The target was a Knr4/Smi1-like domain-containing protein from Burkholderiales.

Target sequence: MQLAVRDIADRLLEHRRAGWIGSRPLFKQYAQASGPELAEVESRLGISLPASLVSWLATVGFGDIDEDLSFRAEWFSVVEQGELKSAVLFAQDTLGNFYGYLPVNERIVFFSRSEPGYAFLAQNFREFLEELERRDWRVMNWVESIQLRPYRWAA

Starting minibinder: MTRKQAAKVFRLLRKVARYLDEGMLEEARRVAAEIEEFLRENGIDDPDLIRRVRAKIERRFRDYASR

Co-folded model of the target and the binder:
């Protein structure tokens, strides 16, 4: 049961951020992530998604957190080359950086496009969400100063 | 582009979206122009990045205009 992830998702869906005239919802859904749609993603990738990620998507759907971080079905893909080959990408931020997980241990990885490199963000998807919520859903405040490792293509 | 520069672009894009959500069209236009100037002033010339940023801005104004 992914109750903790559903609780985090429910809080995000209720979260509002102060605007200049009033307040606005933090999450903007583009589509529901139905069972058939998630099965289509899994079939295309040839893998099963972690239960926590499925629970998250089933609750919030595909969409954007405050124009910062986006979950879209077409952005799910598998890293084909290098030392993190087999990582599963599940989100992008507005500048095209990638967020994924390692199937072997569920660790969450940030792949920086702006300064090439990568960093581990969390031990699993639940912890990734917990830290993101602690940072008020501002992913760039988290990743802007994190120390990057160079990505070794010949691994 | 550095990660500090990326964070600045991120904040400005968020500001455009916020102004448009609140119906403040002229303020949104001014911030969009600020983004373009920031990219130019800082020598940011990655064509894929510039395209993504411009597409995001254009999409936001298009969505606003269709309300």
């Amino acid at each position: 049961m992914q109750l903790a992830v559903r609780d985090i998702a429910d809080r995000l869906l209720e979260h509002r951020r102060a605007g200049w005239i009033g307040s606005r919802p933090l999450f903007k859904q583009y589509a529901q992530a139905s069972g058939p749609e998630l099965a289509e993603v899994e079939s295309r990738l040839g893998i099963s998604l972690p239960a926590s990620l499925v629970s998250w998507l089933a609750t919030v759907g595909f969409g954007d957190i405050d124009e910062d971080l986006s979950f879209r079905a077409e952005w799910f893909s598998v890293v084909e080359q290098g030392e993190l080959k087999s990582a599963v990408l599940f989100a992008q931020d507005t500048l095209g950086n990638f967020y994924g997980y390692l199937p072997v241990n569920e660790r969450i990885v940030f792949f920086s496009r702006s300064e090439p490199g990568y960093a581990f963000l969390a031990q699993n998807f639940r912890e990734f969400l917990e830290e993101l919520e602690r940072r008020d859903w501002r992913v760039m405040n988290w990743v802007e100063s994190i120390q990057l490792r160079p990505y070794r293509w010949a691994a | 582009m550095t990660r500090k520069q990326a964070a600045k672009v991120f904040r400005l894009l968020r500001k455009v979206a916020r102004y448009l959500d609140e119906g403040m069209l002229e303020e949104a236009r001014r911030v969009a122009a600020e983004i373009e100037e920031f990219l130019r002033e800082n020598g940011i010339d990655d064509p894929d990045l510039i395209r993504r940023v411009r597409a995001k801005i254009e999409r936001r104004f298009r969505d606003y205009a269709s309300r």

Every structure and every change in binding described here was computed by a predictive model rather than measured.

The first variant combined R14N and R18H in the binder's first helix, and it ranked about level with the starting design. R14 had formed a salt bridge with the target's D68 while sitting near the like charge of target R138, and N14 only grazed both. H18 gave up the contacts R18 had made with target G19 and W20. Losing an attraction and a repulsion together may have evened out. The starting sequence remained the working design.

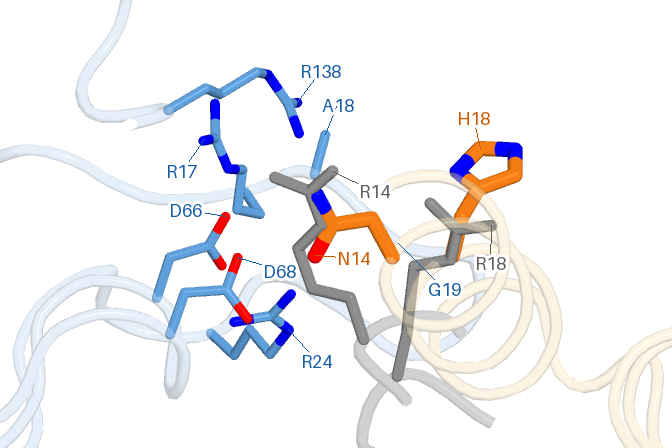
R14N and R18H near target G19, D66, D68 and R138, with old side chains in gray, new ones in orange and target residues in blue. Throughout, dashed lines are the polar contacts of just the one model drawn; only those that persist from model to model count as bonds in the text.

R3Y, at the beginning of the first helix, was predicted to bind worse. R3 had made a salt bridge with target E115, lain against E144 and L148, and hydrogen-bonded to the backbone of V143, E144 and I146. With tyrosine, the model could not place the binder reliably. Arginine offers a positive charge and several hydrogen-bond donors on a long arm, a combination that tyrosine probably could not stand in for.

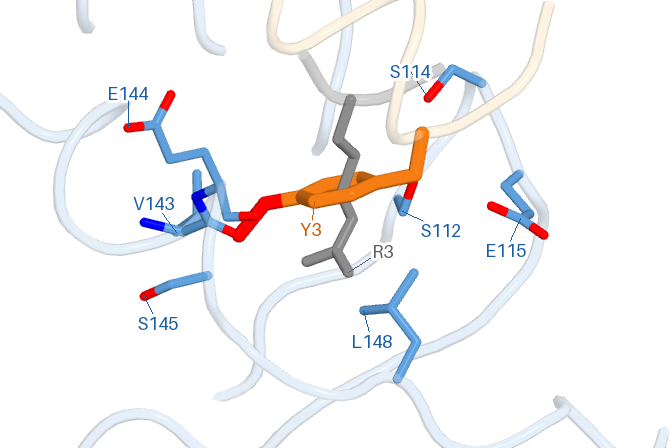
R3Y beside target E115, V143, E144 and L148.

Pairing R52T with R60H in the third helix gave a variant that ranked worse. R52 had hydrogen-bonded to target Q92 and rested against G96, while R60 had formed a salt bridge with target E67. The new binding geometry was uncertain. Both side chains became shorter and may have fallen out of reach of their partners, but their separate effects could not be told apart.

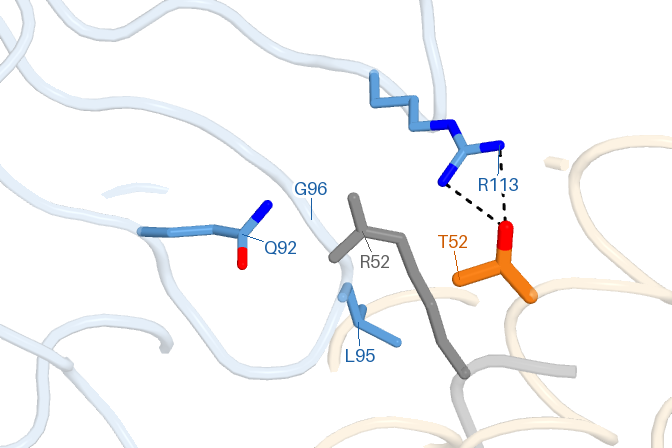
R52T with target Q92, L95, G96 and R113.

M24F and D46T, both in binder loops, left the ranking essentially unchanged. F24 lay against the target's W20 as methionine had, so either hydrophobic side chain seemed to serve. T46 lost the salt bridge from D46 to target R113, a loss that may have been tolerable because the binder's D48 also paired with that arginine. Neither replacement was kept.

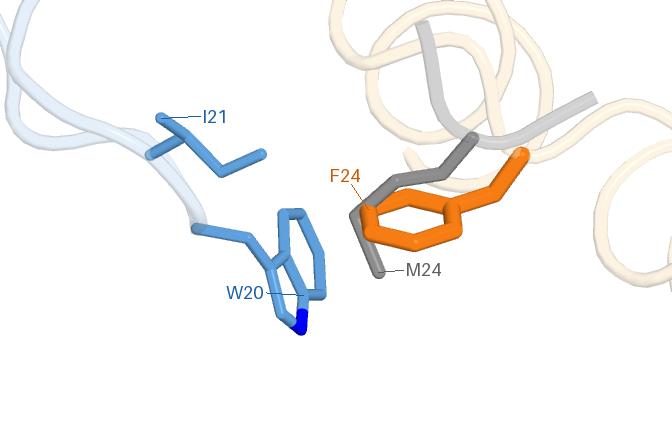
M24F next to target W20 and I21.

R52F on its own ranked worse. Phenylalanine could not make arginine's hydrogen bond to target Q92, and no dependable model of the complex emerged. The replacement also removed a positive charge from the vicinity of target R113, evidently without net benefit. Together with the earlier threonine variant, this suggested that position 52 needed a long, polar side chain.

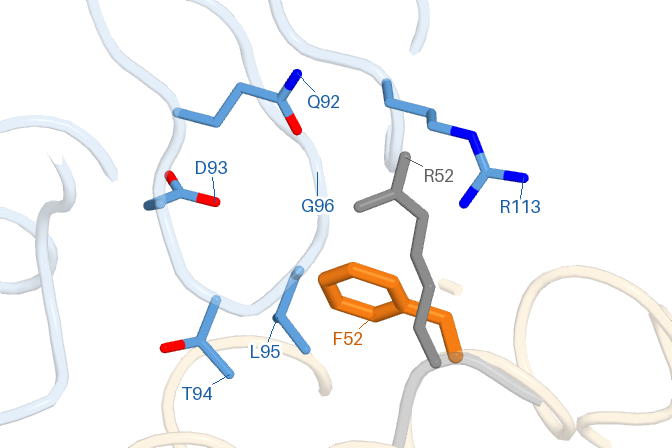
R52F laid onto the earlier design's pose, among target Q92, T94, L95, G96 and R113.

With R14H alone, predicted binding stayed much the same. Histidine gave up the salt bridge to target D68, escaped the like charge of R138 and only brushed D66. As with asparagine, the attraction and the repulsion may have been of similar weight. The working design was still the starting sequence.

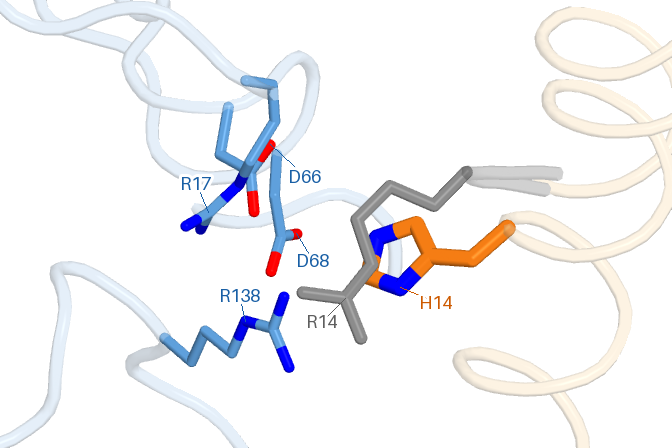
R14H near target D66, D68 and R138.

The variant carrying R3L and K56E was predicted to bind worse. Leucine had no means of reproducing the salt bridge and hydrogen bonds of R3. In the third helix, K56 had paired with target E67 and touched T94, so glutamate put a negative charge where a positive one had faced an acid. The binder's position became uncertain, and either replacement could have been responsible.

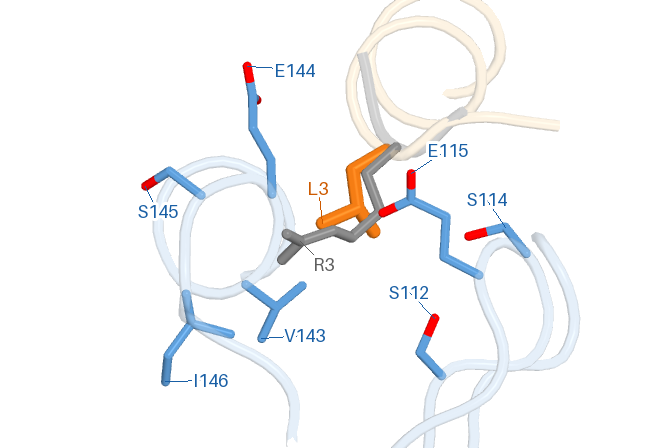
R3L laid onto the earlier design's pose, near target E115, V143, E144 and I146.

E22D, at the end of the first helix, ranked far better. E22 had spread across target G19, W20 and I21, hydrogen-bonding to the backbone of the latter two. The shorter aspartate kept only the contact and backbone hydrogen bond with W20, but its neighbor D21 gained a backbone-to-backbone bond with that same residue. The binder's R11 also picked up a salt bridge with target E144, and R14 a hydrogen bond to N141, although R3 lost its salt bridge with E115. Removing one methylene group may have let the helix end settle more snugly against the target's loop. This variant became the working design.

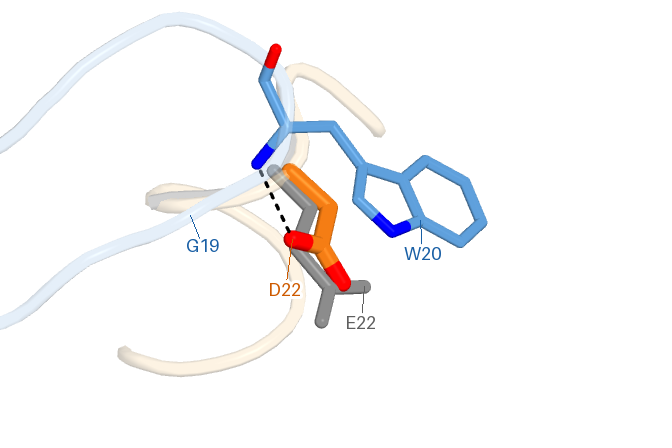
E22D beside target G19 and W20, with the old binder laid onto the new pose.

Adding A17G in the first helix and K56R in the third produced a variant that ranked better. A17 had by now only skimmed target R24, and glycine made no lasting contact. R56 retained lysine's contacts with target E67 and T94, including a hydrogen bond to the E67 backbone, and added salt bridges with E67 and D68 and a hydrogen bond to T94. Arginine's broad, charged tip can engage several oxygens at once, which made it the likelier contributor, though it was not tested alone. Both replacements were carried forward.

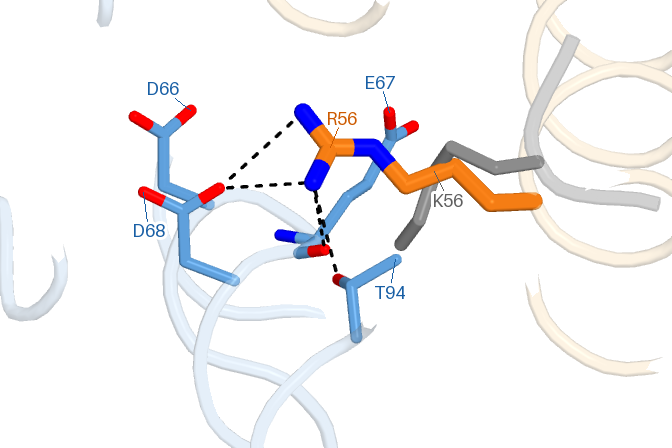
K56R among target D66, E67, D68 and T94.

A6K together with R56N was predicted to bind far worse than this new working design. A6, in the first helix, had lightly touched target L95 and S114, where a long lysine may have been hard to accommodate. Asparagine lacked the charge and reach with which R56 had engaged target E67, D68 and T94. The model settled on no clear arrangement, so both explanations remained tentative.

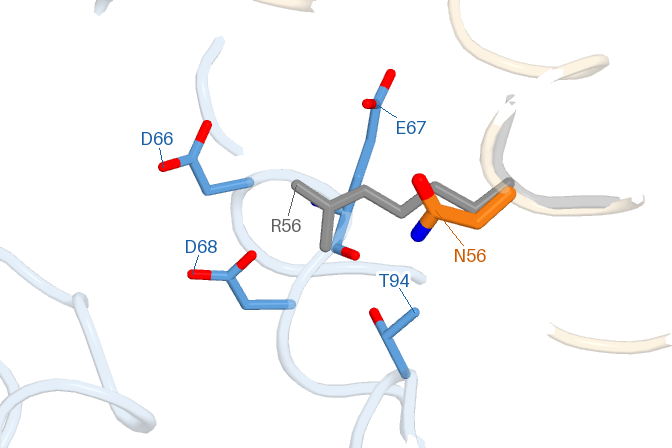
R56N laid onto the earlier design's pose, with target D66, E67, D68 and T94.

L49I and R59M, both in the third helix, ranked far worse as a pair. L49 had nestled against target L95, whereas isoleucine made only glancing contact with L95 and R113. R59 had formed a salt bridge with target D64, close to the like charge of R72, and methionine merely grazed E67. The lost charge pair or the looser hydrophobic fit might have mattered, but the variant did not separate them.

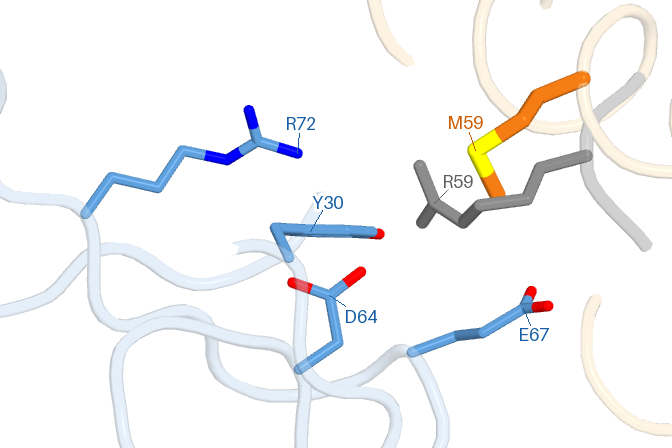
R59M near target Y30, D64, E67 and R72.

When F10M and D21M were made in the first helix, the design ranked far worse. F10 had lain against target D68 and M140, and methionine touched these as well as T94 and L95. D21 had made a salt bridge with target R24 and the backbone bond with W20, and M21 exchanged both for simple contact with R17, A18 and R24. Touching more residues did not help. Losing the polar links at 21, or the rigid ring at 10, may have outweighed the added contact.

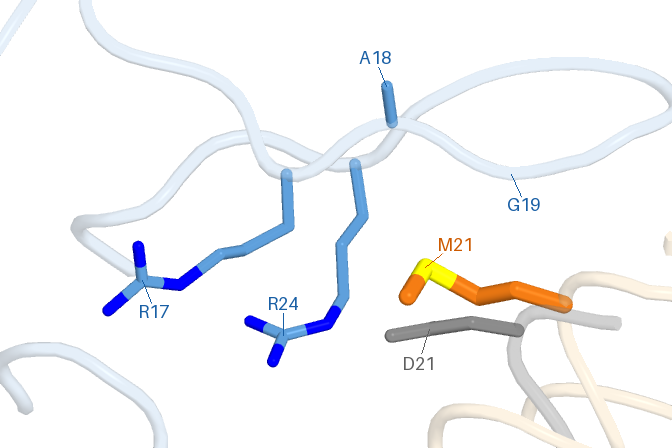
D21M with target R17, A18, G19 and R24.

The single replacement L20I, also in the first helix, was predicted to bind far worse. Leucine had made only faint contact with target I21, and isoleucine made none that persisted. Elsewhere, the binder's R67 left I21, and its R59 came to rest against target K28 and Y30. These changes did not explain so large a drop. Isoleucine branches close to the backbone and suits helices less well than leucine, so it may have disturbed the binder's own structure.

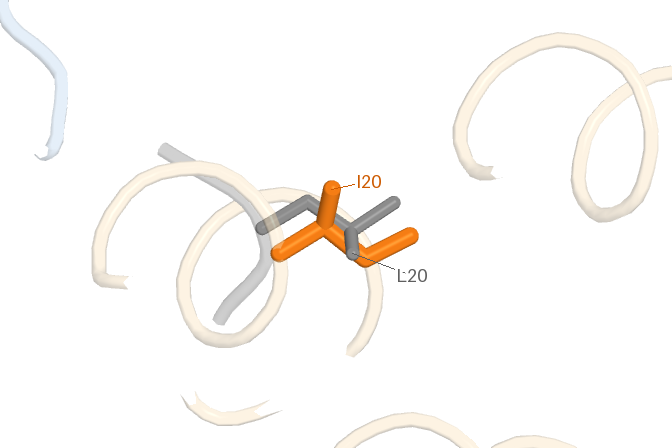
L20I, with no target residue close enough to be drawn.

A variant with F10D and D46Q ranked far worse. Aspartate replaced the aromatic ring that had covered target M140 and brought a negative charge toward D68, while glutamine removed the charge that had paired position 46 with target R113. The complex could not be modelled with any certainty. Because an earlier variant had tolerated the loss of that salt bridge, F10D was the stronger suspect.

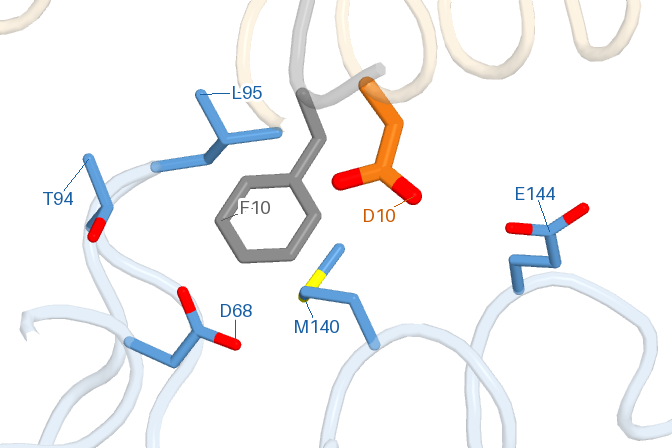
F10D laid onto the earlier design's pose, among target D68, T94, L95, M140 and E144.

Combining R3E with L49Y likewise gave a design predicted to bind far worse. R3 had been hydrogen-bonding to the backbone of target V143, E144 and I146, and glutamate could not donate such bonds and would have faced the acidic E115 and E144. Tyrosine added bulk where L49 had met target L95. The binder had no well-defined placement. Although the two effects were not separable, every variant that gave up R3 had ranked worse.

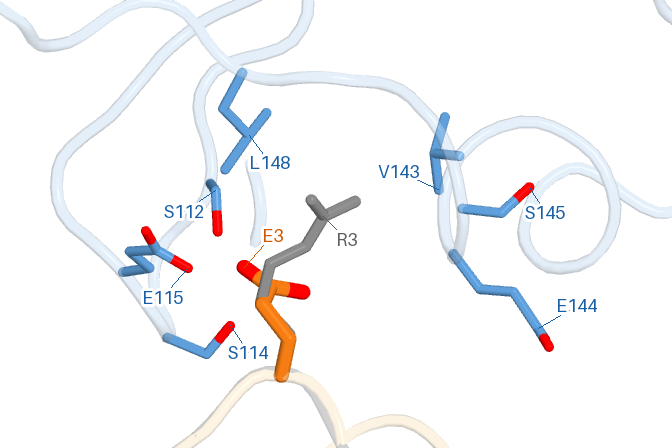
R3E laid onto the earlier design's pose, near target E115, V143, E144 and L148.

R14H and L49I, made together, ranked far better. R14 had paired with target D68 and hydrogen-bonded to N141, but had also pressed against the positive R138. H14 now hydrogen-bonded to D68 and lay against both D68 and R138, plausibly keeping a polar link without the repulsion. I49 touched target L95, R113 and S114 only lightly, while the binder's M1 gained contact with L95 and hydrogen bonds from its backbone to S114 and E115. The salt bridges from R56 to target E67 and from R59 to D64 were lost.

Neither replacement could take the credit alone. R14H had made little difference to the starting design, and L49I had appeared in a far worse variant with R59M, so their value seemed to depend on the surrounding sequence. Both entered the working design.

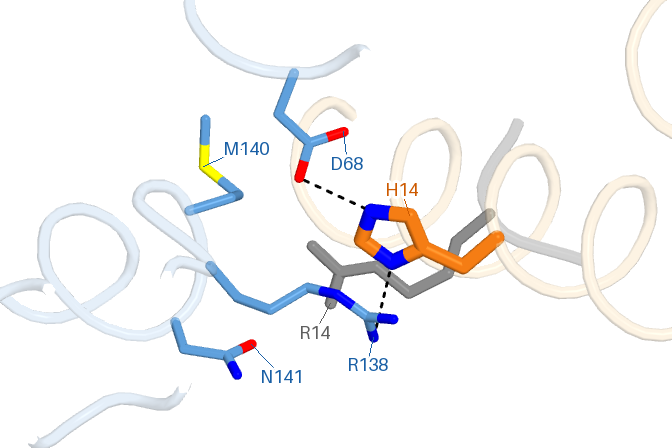
R14H with target D68, R138, M140 and N141.

T2I in the binder's opening loop, paired with L20K in the first helix, ranked far worse. T2 had only grazed target E115, as L20 had target I21, yet the variant had no reliable binding geometry. Such slight contacts could not account for the result. Threonine just ahead of a helix often caps it, and L20 had already appeared sensitive, so damage to the binder's fold was one possibility. Neither replacement was kept.

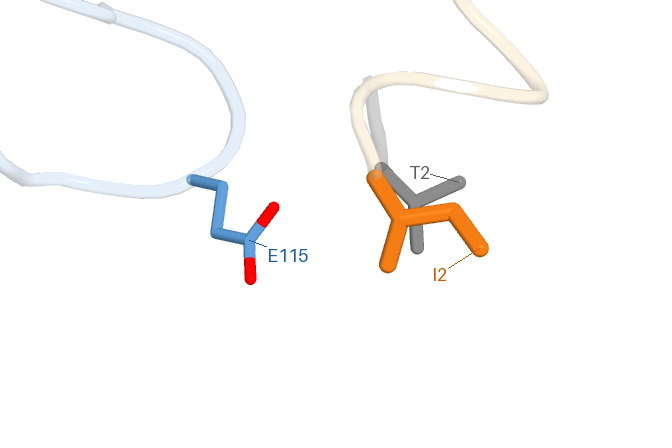
T2I beside target E115.

The best design overall carried R14H, A17G, E22D, L49I and K56R. It ranked far better than the start, and its interface was predicted with confidence.

Final sequence: MTRKQAAKVFRLLHKVGRYLDDGMLEEARRVAAEIEEFLRENGIDDPDIIRRVRARIERRFRDYASR

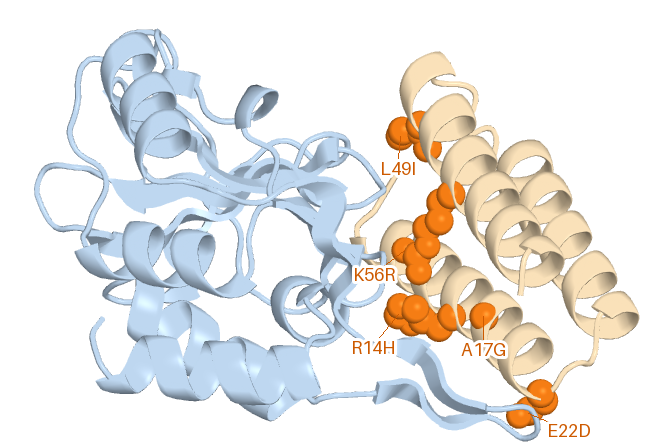
The whole final complex, with the target in pale blue, the binder in pale orange and the side chains that differ from the start as orange spheres.

Against this target, the predictions favored long, positive hydrogen-bond donors at several binder positions. R3 reached target E115 and the backbone of V143, E144 and I146, and R52 bonded to Q92. Tyrosine at 3 and phenylalanine at 52 each lowered the ranking unaided. R56 engaged target E67, D68 and T94, supported by salt bridges from R11 to E144 and from R60 to E67. Between these polar anchors, the aromatic F10 covered target T94, L95 and M140, with the small A6 and A7 also against M140.

Near the target's basic residues, the favored designs were acidic or neutral. The binder's D21 paired with target R24, D46 and D48 with R113, and D63 with K28. Histidine at 14, in company with I49, fitted between target D68 and R138. The clearest gain from a single replacement came from a short aspartate at 22, bonded to the backbone of target W20.

The predictions argued against giving up R3 or R52 and, less directly, against acids at 10 or 56, a short neutral side chain at 56, and losing the charges at 21 or 59, since those changes were only tried in pairs. They also favored leaving L20 alone, even though it hardly met the target.